Student: A tyrosine in one of the target's loops touches both helices of the starting binder. The target is a metallophosphoesterase family protein from Eubacteriales, possibly just one domain of it.

Its sequence is: MANKYLSDLHLGHAHILEMSKRGEKFADVEEMNRYIIRVWNEHVDNSDDVWIPGDFSYRSGVAVGTYLNQMKGHKHLVIGNHDIKWMKNIQLNKYFENVSHMEVIKDGKKTITICHYPMMEWSQSRYAKCNPDGCSWLIHGHIHDSTTCAAYRYIKEYLPCALNACFDINDHPVTLEELIENNRKWYGR

The 64-residue minibinder starts as: SDEELIDLAYYILFFRAGKLYNNKKLFDEVMEDAFEIMEEIEENGLTEETLKKIIEVYEKYLAQ

The two are predicted to dock like this:
């Protein structure tokens, strides 16, 4: 049993292929959906807790429950802006252990704050600043693989314990240790 | 550009929301207000009306 993290899957979102580098990797939304579900199931055991920092699906042509029924693990949703509409049409407690705007959890001895949006500060974030390999981390989504947005630039310079969990830089559900390494590579640290 | 202004709107509304980490009720209120504003921006673009709403949320909850 482990904690896994992945955000901004955008299942069903055909236009993301035109707006991002996903269009270089996937020919159509069905190929993207199949890939995401496959890599999810290759990296998630049924006993795992998977924390989703938002934007699970957007503008999907199929019911979102169809994706959720194929995906292993105990799922936890931290709400992103694109989740609002599909959430109204589904019995959330059938599919998710919990749904919230922000979560604070333990992963081993580390305190993890989870929010869809990157943030400048979080629970115990002062201690993370004083000890960047320390006990308090933020896991967020939203910015995908953007290197030009204000949040990217600020986090790269000042917030080494803020971790981007977007599919676009992680590819599959990851442990905290994998997430840290993926972010180290992505920020060029 | 419109993308840069929308990015700034996200920055103003959400990047500072973490200062409310000890007050889940206020944090949830900010998120719900911000979601409504961002939905309006997606439907209608960034307008003077939505800009006023962004400033009101910021001043009410985040400017401290």
């Amino acid at each position: 049993m482990a904690n896994k993290y992945l955000s901004d899957l955008h299942l069903g979102h055909a236009h993301i292929l035109e707006m991002s580098k996903r269009g270089e990797k996937f020919a159509d939304v069905e190929e993207m959906n199949r890939y995401i579900i496959r890599v999810w199931n290759e990296h998630v055991d049924n006993s795992d807790d998977v924390w989703i920092p938002g934007d699970f699906s957007y503008r999907s042509g199929v019911a979102v429950g169809t994706y959720l029924n194929q995906m292993k693990g105990h799922k936890h949703l931290v709400i992103g802006n694109h989740d609002i509409k599909w959430m109204k049409n589904i019995q959330l407690n059938k599919y998710f252990e919990n749904v919230s705007h922000m979560e604070v959890i333990k992963d081993g001895k580390k305190t993890i704050t989870i929010c869809h949006y990157p943030m400048m500060e979080w629970s115990q974030s002062r201690y993370a600043k004083c000890n960047p390999d320390g006990c308090s981390w933020l896991i967020h989504g939203h910015i995908h693989d953007s290197t030009t947005c204000a949040a990217y630039r600020y986090i790269k310079e000042y917030l080494p314990c803020a971790l981007n969990a977007c599919f676009d830089i992680n590819d599959h559900p990851v442990t905290l240790e994998e997430l840290i390494e993926n972010n180290r590579k992505w920020y060029g640290r | 550009s419109d993308e840069e202004l929308i990015d700034l709107a996200y920055y103003i509304l959400f990047f500072r929301a973490g200062k409310l980490y000890n007050n889940k009720k206020l944090f949830d209120e900010v998120m719900e207000d911000a979601f409504e504003i961002m939905e309006e921006i997606e439907e209608n673009g960034l307008t003077e009306e939505t800009l006023k709403k962004i400033i009101e949320v910021y001043e009410k909850y985040l400017a401290q």

How do they meet?

Tutor: That tyrosine is the target's Y117. Binder helix 1 also lies against the loop from P118 to E121 and reaches A150, while helix 2 covers H101 and the area around N81. Every residue we discuss numbered above 64 is the target's. Nothing here is measured, as both structures and outcomes come from a prediction model. Each design is compared with the baseline, the best one so far.

Student: Does the design with F14W and F35S outperform the start at binding?

Tutor: No, it is predicted to underperform. In helix 1, W14 rests on Y117 as F14 does. In helix 2, S35 keeps N81 and I84 and hydrogen-bonds to Y117, but gives up the ring's contacts with I79, G80 and H101. That lost packing may be the cost, though the mutations aren't separated.

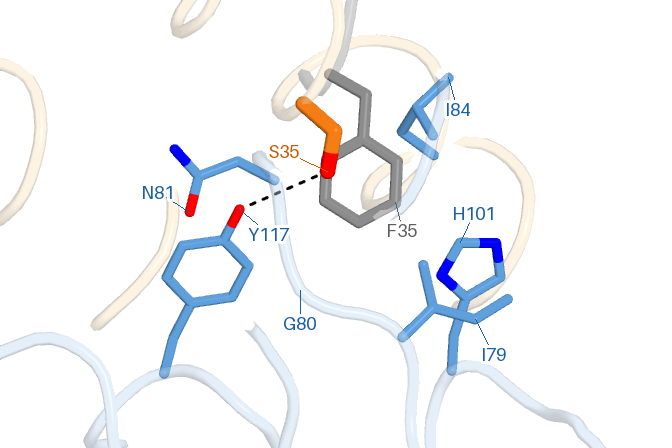
F35S, with the old side chain gray, the new one orange, and target residues including I79, N81, H101 and Y117 blue. Only one of the repeated predictions is pictured each time, with dashes for its possible hydrogen bonds; the text follows the consensus of the predictions, so the two can differ.

Student: After F15V and G18W, does binding go down?

Tutor: Yes, predicted binding falls steeply. F15, in helix 1, nestles among the target's P118, M119, M120, Y154, I155 and L159, and shares a backbone hydrogen bond with M120. V15 holds no lasting contact. W18 presses on E121, which glycine only grazes, and the binder shifts. Lost packing, added bulk or both could be responsible.

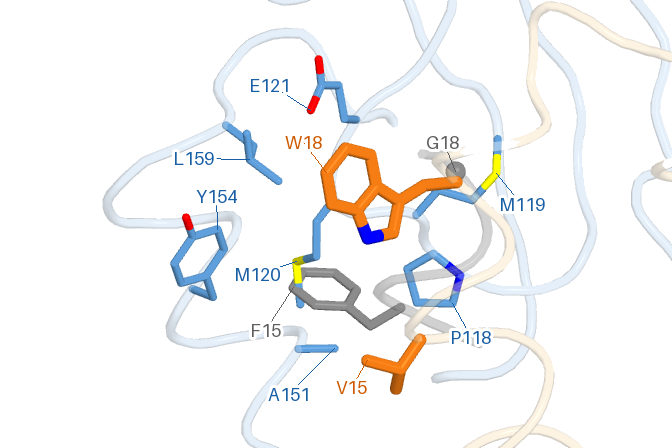
F15V and G18W, with target residues including M119, M120, E121 and Y154.

Student: How does A34S alter the interaction?

Tutor: The modelled interaction is enhanced, and this becomes the baseline. Neither alanine nor serine at this helix 2 position steadily touches the target, so direct contacts don't explain it. Elsewhere, the binder's F15 reaches A151 and E32 gains a hydrogen bond to H101, while E42 loses one to N81.

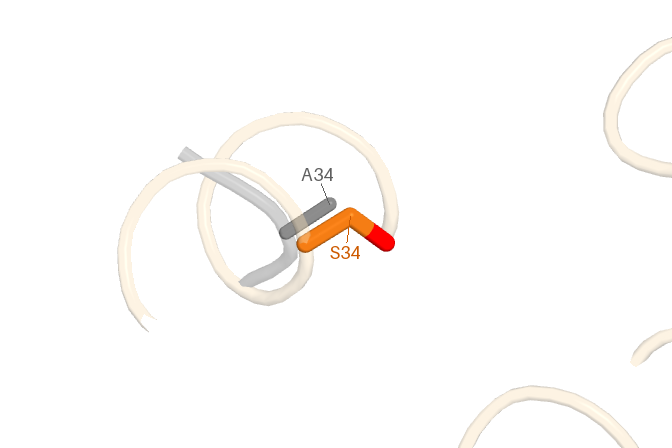
A34S, with no target residue near enough to draw.

Student: Suppose M31F and F35W go in. What happens to binding?

Tutor: It is expected to decrease. In helix 2, F31 keeps methionine's contacts with H101 and Y117 and adds C115, but W35 retains only I84. Tryptophan may be too large for the space that phenylalanine fills.

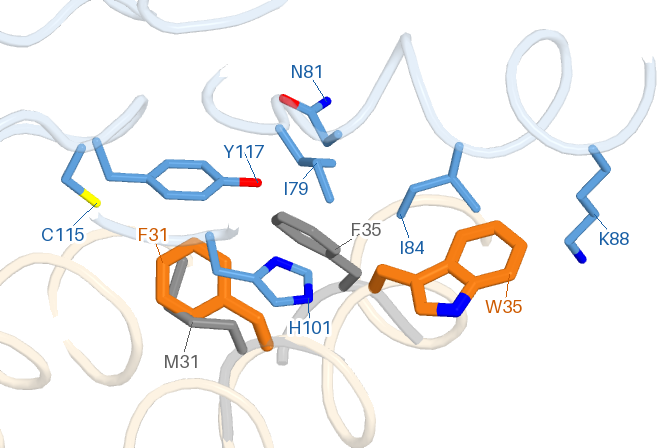
M31F and F35W, with target residues including I84, H101, C115 and Y117.

Student: What is the net effect of F14V with E32T?

Tutor: A large net loss in predicted binding. V14 still touches Y117, but T32 only brushes H101, without glutamate's hydrogen bond, and the binder's D7 lets go of C149 and A150. Both new side chains are shorter and branch near the backbone, which may cost reach and helix stability.

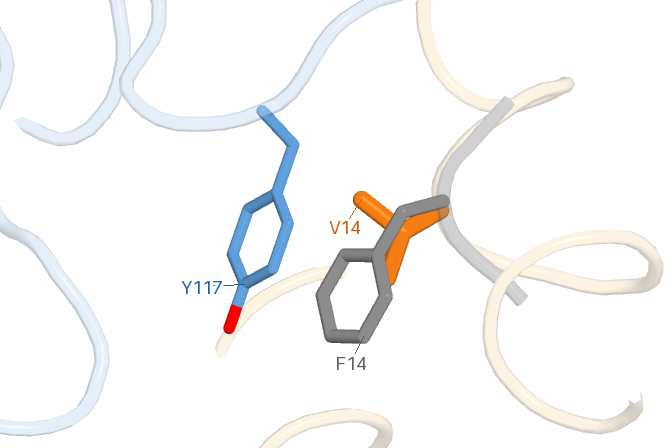
F14V beside the target's Y117.

Student: Does the design with D7L and Y10Q bind better than the baseline?

Tutor: No, it is modelled to bind less well. In helix 1, D7 lies against C149 and hydrogen-bonds to the backbone of A150, while Y10 leans on Y117 and H142. Neither replacement keeps a steady contact. Leucine's side chain cannot hydrogen-bond and glutamine has no ring, so either could contribute.

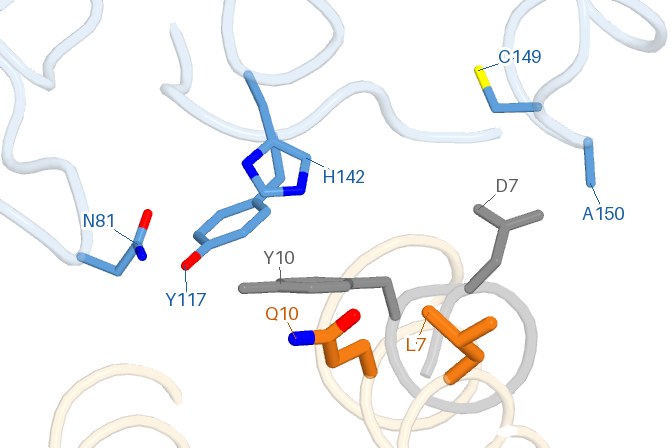
D7L and Y10Q, with target residues including Y117, H142, C149 and A150.

Student: Does binding drop after R16F and S34A?

Tutor: No, it stays about level in the prediction, and the baseline keeps R16 and S34. In helix 1, F16 touches M120 as arginine does, and position 34 remains out of steady contact. The binder's K19 gains a salt bridge with E121 while M31 leaves Y117, so gains and losses may cancel.

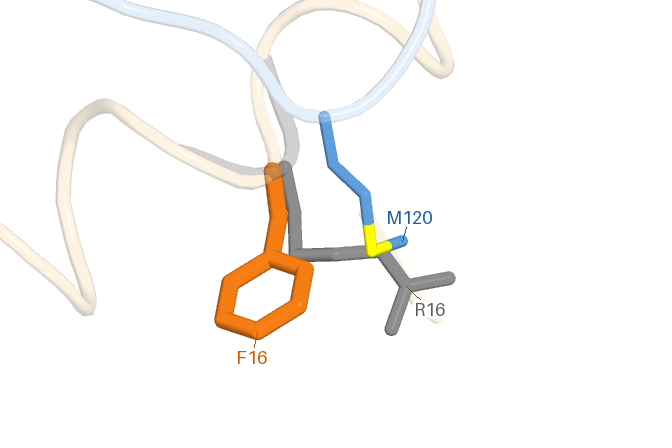
R16F beside the target's M120.

Student: How do F27W and D28H change the interaction?

Tutor: The computed interaction is greatly diminished. F27, in helix 2, fits against H101, M102 and M119, whereas W27 keeps only M102. H28 loses aspartate's contact with H101, and the binder's M31 comes off that histidine too. The larger residues may not fit this patch.

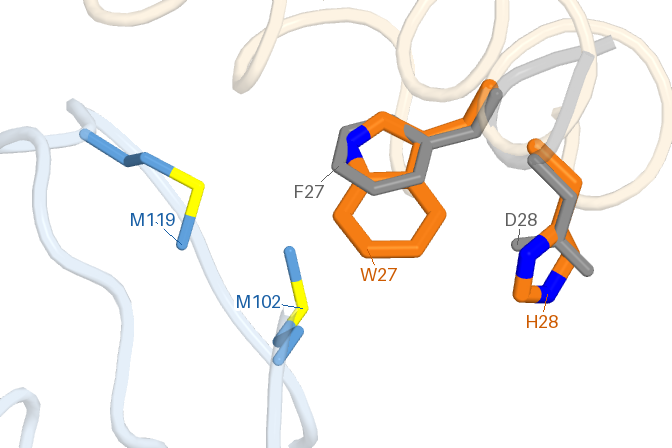
F27W and D28H near the target's M102 and M119, with the old binder laid onto the new pose.

Student: If F15M is introduced alone, what happens?

Tutor: Predicted binding decreases. Methionine preserves the backbone hydrogen bond to M120 and touches M120 and A151, but loses P118, M119, Y154 and I155. A flexible chain apparently fills this hydrophobic hollow less well than a flat ring.

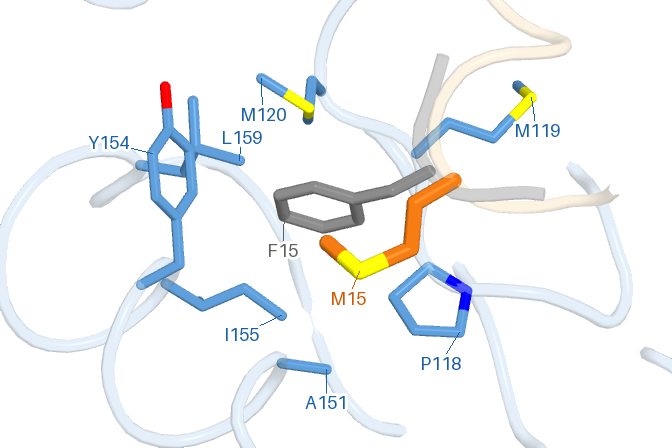
F15M, with target residues including P118, M120, A151 and Y154.

Student: What is the net effect of D28Y and E32N?

Tutor: A net loss in modelled binding. Y28 still touches H101 and adds S100, and N32 hydrogen-bonds to H101 just as glutamate does. The contacts don't account for this result.

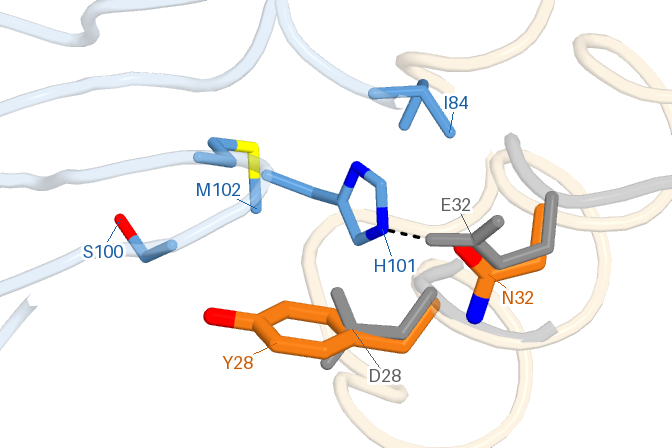
D28Y and E32N, with the target's I84, S100, H101 and M102.

Student: Does F35S by itself outperform the baseline?

Tutor: No, it is predicted to underperform by a wide margin. Serine touches N81 and hydrogen-bonds to Y117, but the packing against I79, G80, I84 and H101 is gone. With the mutation now isolated, it seems that a polar bond cannot replace the surface the ring covers.

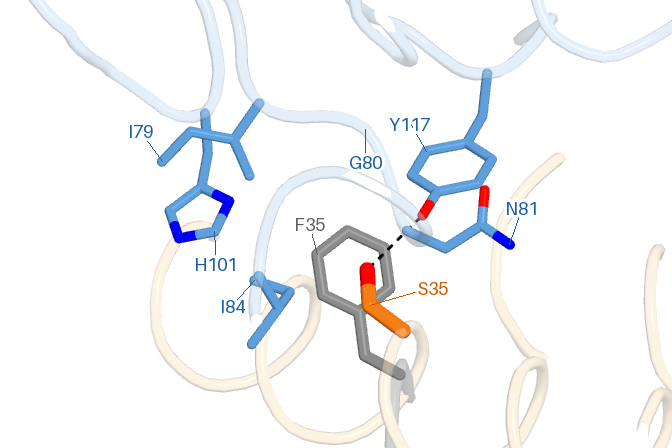
F35S, with the target's I79, G80, N81, I84, H101 and Y117.

Student: And after F15L, does binding go down?

Tutor: Yes, sharply, according to the model. Leucine holds P118, M119 and M120, along with the backbone hydrogen bond, but misses the target helix at A151, Y154 and I155. As with methionine, being hydrophobic seems insufficient without phenylalanine's shape.

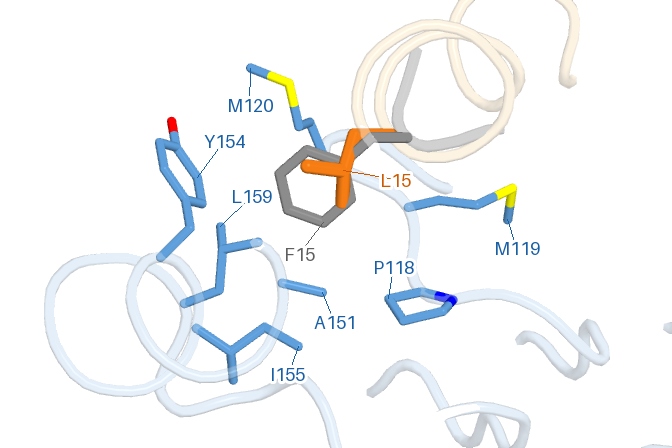
F15L, with target residues including M120, A151, Y154 and I155.

Student: Tell me how Y11M and M38V alter the interaction.

Tutor: The predicted interaction is enhanced, and both join S34 in the baseline. In helix 1, M11 touches A150 and A151, where tyrosine reaches only A150. In helix 2, V38 settles against N81, whereas methionine has no steady partner. The binder's E42 regains its hydrogen bond to N81, though E32 loses its own to H101. A closer fit at either mutated position could explain the gain.

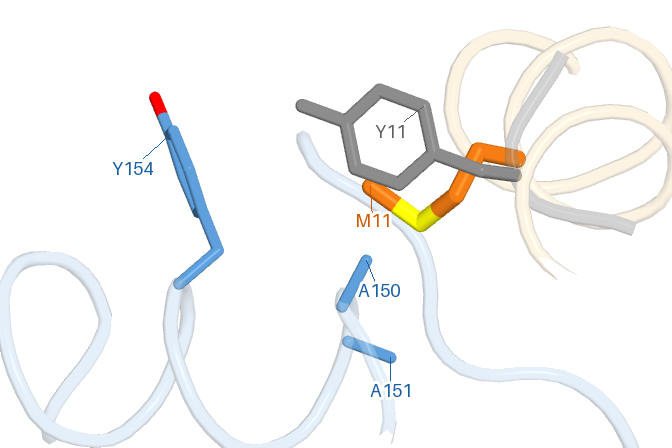
Y11M, with the target's A150, A151 and Y154.

Student: Say F14A and F27I go in. What happens to binding?

Tutor: It is expected to decrease greatly. The binder can no longer be placed reliably, so its new contacts are unknown. Removing the F14 ring from Y117 and the F27 ring from H101, M102 and M119 plausibly loosens both helices at once.

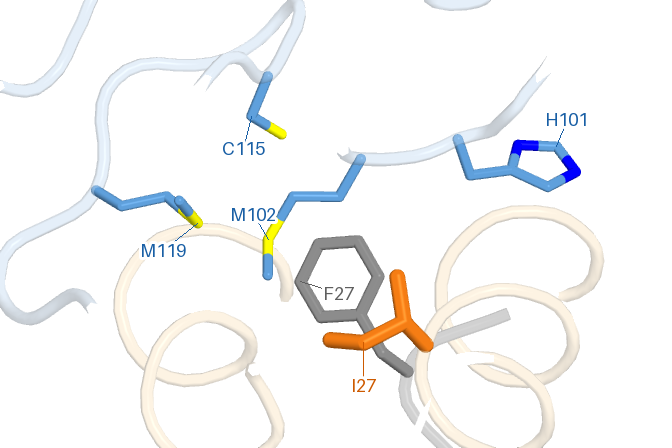
F27I, with the target's H101, M102, C115 and M119.

Student: What is the net effect of Y10Q with E29Q?

Tutor: A net loss in computed binding. Q10 hydrogen-bonds to H142 but lacks tyrosine's packing against Y117 and H142. Position 29, in helix 2, has no stable contact either way. Both designs containing Y10Q fall behind, which points to the missing ring without proving it.

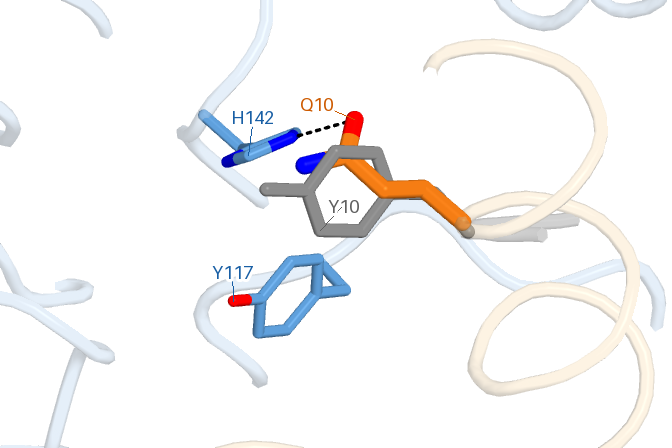
Y10Q, with the target's Y117 and H142.

Student: Does the design with R16I and E29Q outperform the baseline?

Tutor: Yes, it is predicted to, and both mutations are kept. I16 gives up arginine's contact with M120, and Q29 has no steady partner, so their own contacts don't explain the gain. Elsewhere in helix 1, M11 gains M120 and Y154 and F14 gains P118, while Y10 leaves H142 and F15 leaves P118 and M119. The effect may be indirect, and neither mutation can take sole credit.

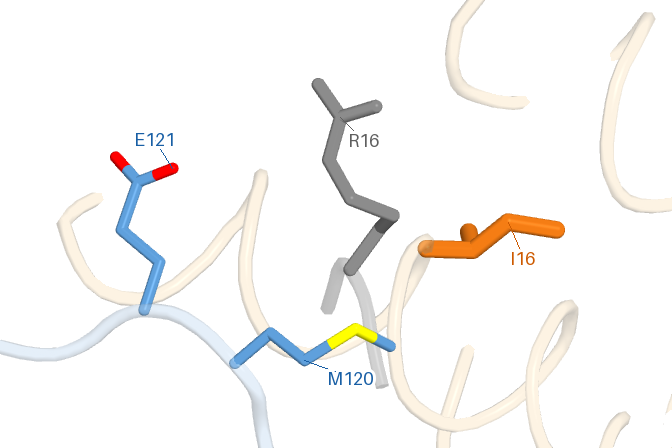
R16I, with the target's M120 and E121.

Student: Which design is best overall?

Tutor: That one, carrying Y11M, R16I, E29Q, A34S and M38V. It is predicted to bind far better than the start, and its interface is modelled with confidence.

Its sequence is: SDEELIDLAYMILFFIAGKLYNNKKLFDQVMEDSFEIVEEIEENGLTEETLKKIIEVYEKYLAQ

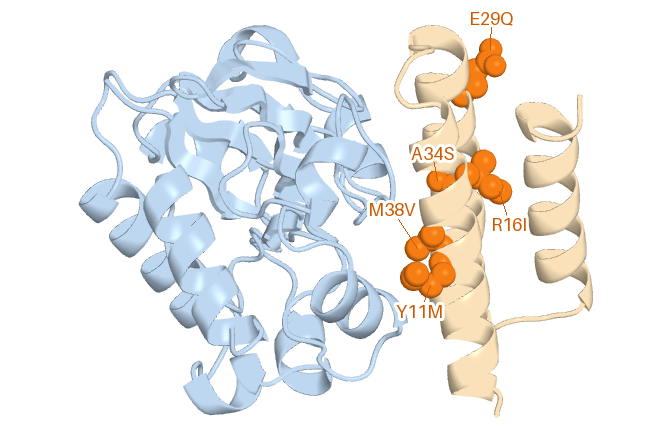
The whole final complex, with the target pale blue, the binder pale orange, and side chains that differ from the start as orange spheres.

Student: So what does this target want from a binder?

Tutor: The predictions favor phenylalanines on both binder helices. The clearest cases are F35, spanning I79, N81, I84, H101 and Y117, and F15, although it ends up packed against only M120. Paired mutations also support F14 against Y117 and F27 against H101, M102 and M119.

Around those rings, they favor a flexible, hydrophobic M11 by A150 and Y154 together with a compact V38 by N81, and a small polar S34, which hydrogen-bonds to Y117 in the final model. There the binder's D7, D28 and E42 hydrogen-bond to A150, H101 and H82 respectively, and K19 forms a salt bridge with E121. I16 and Q29 are favored as a pair, and Y10 seems worth keeping, though none of them is among the final contacts.

The predictions argue against trading the rings for smaller or more flexible side chains, even when a hydrogen bond appears in return. Extra bulk looks unpromising too, since every design that adds a tryptophan, always alongside another mutation, is predicted to bind less well.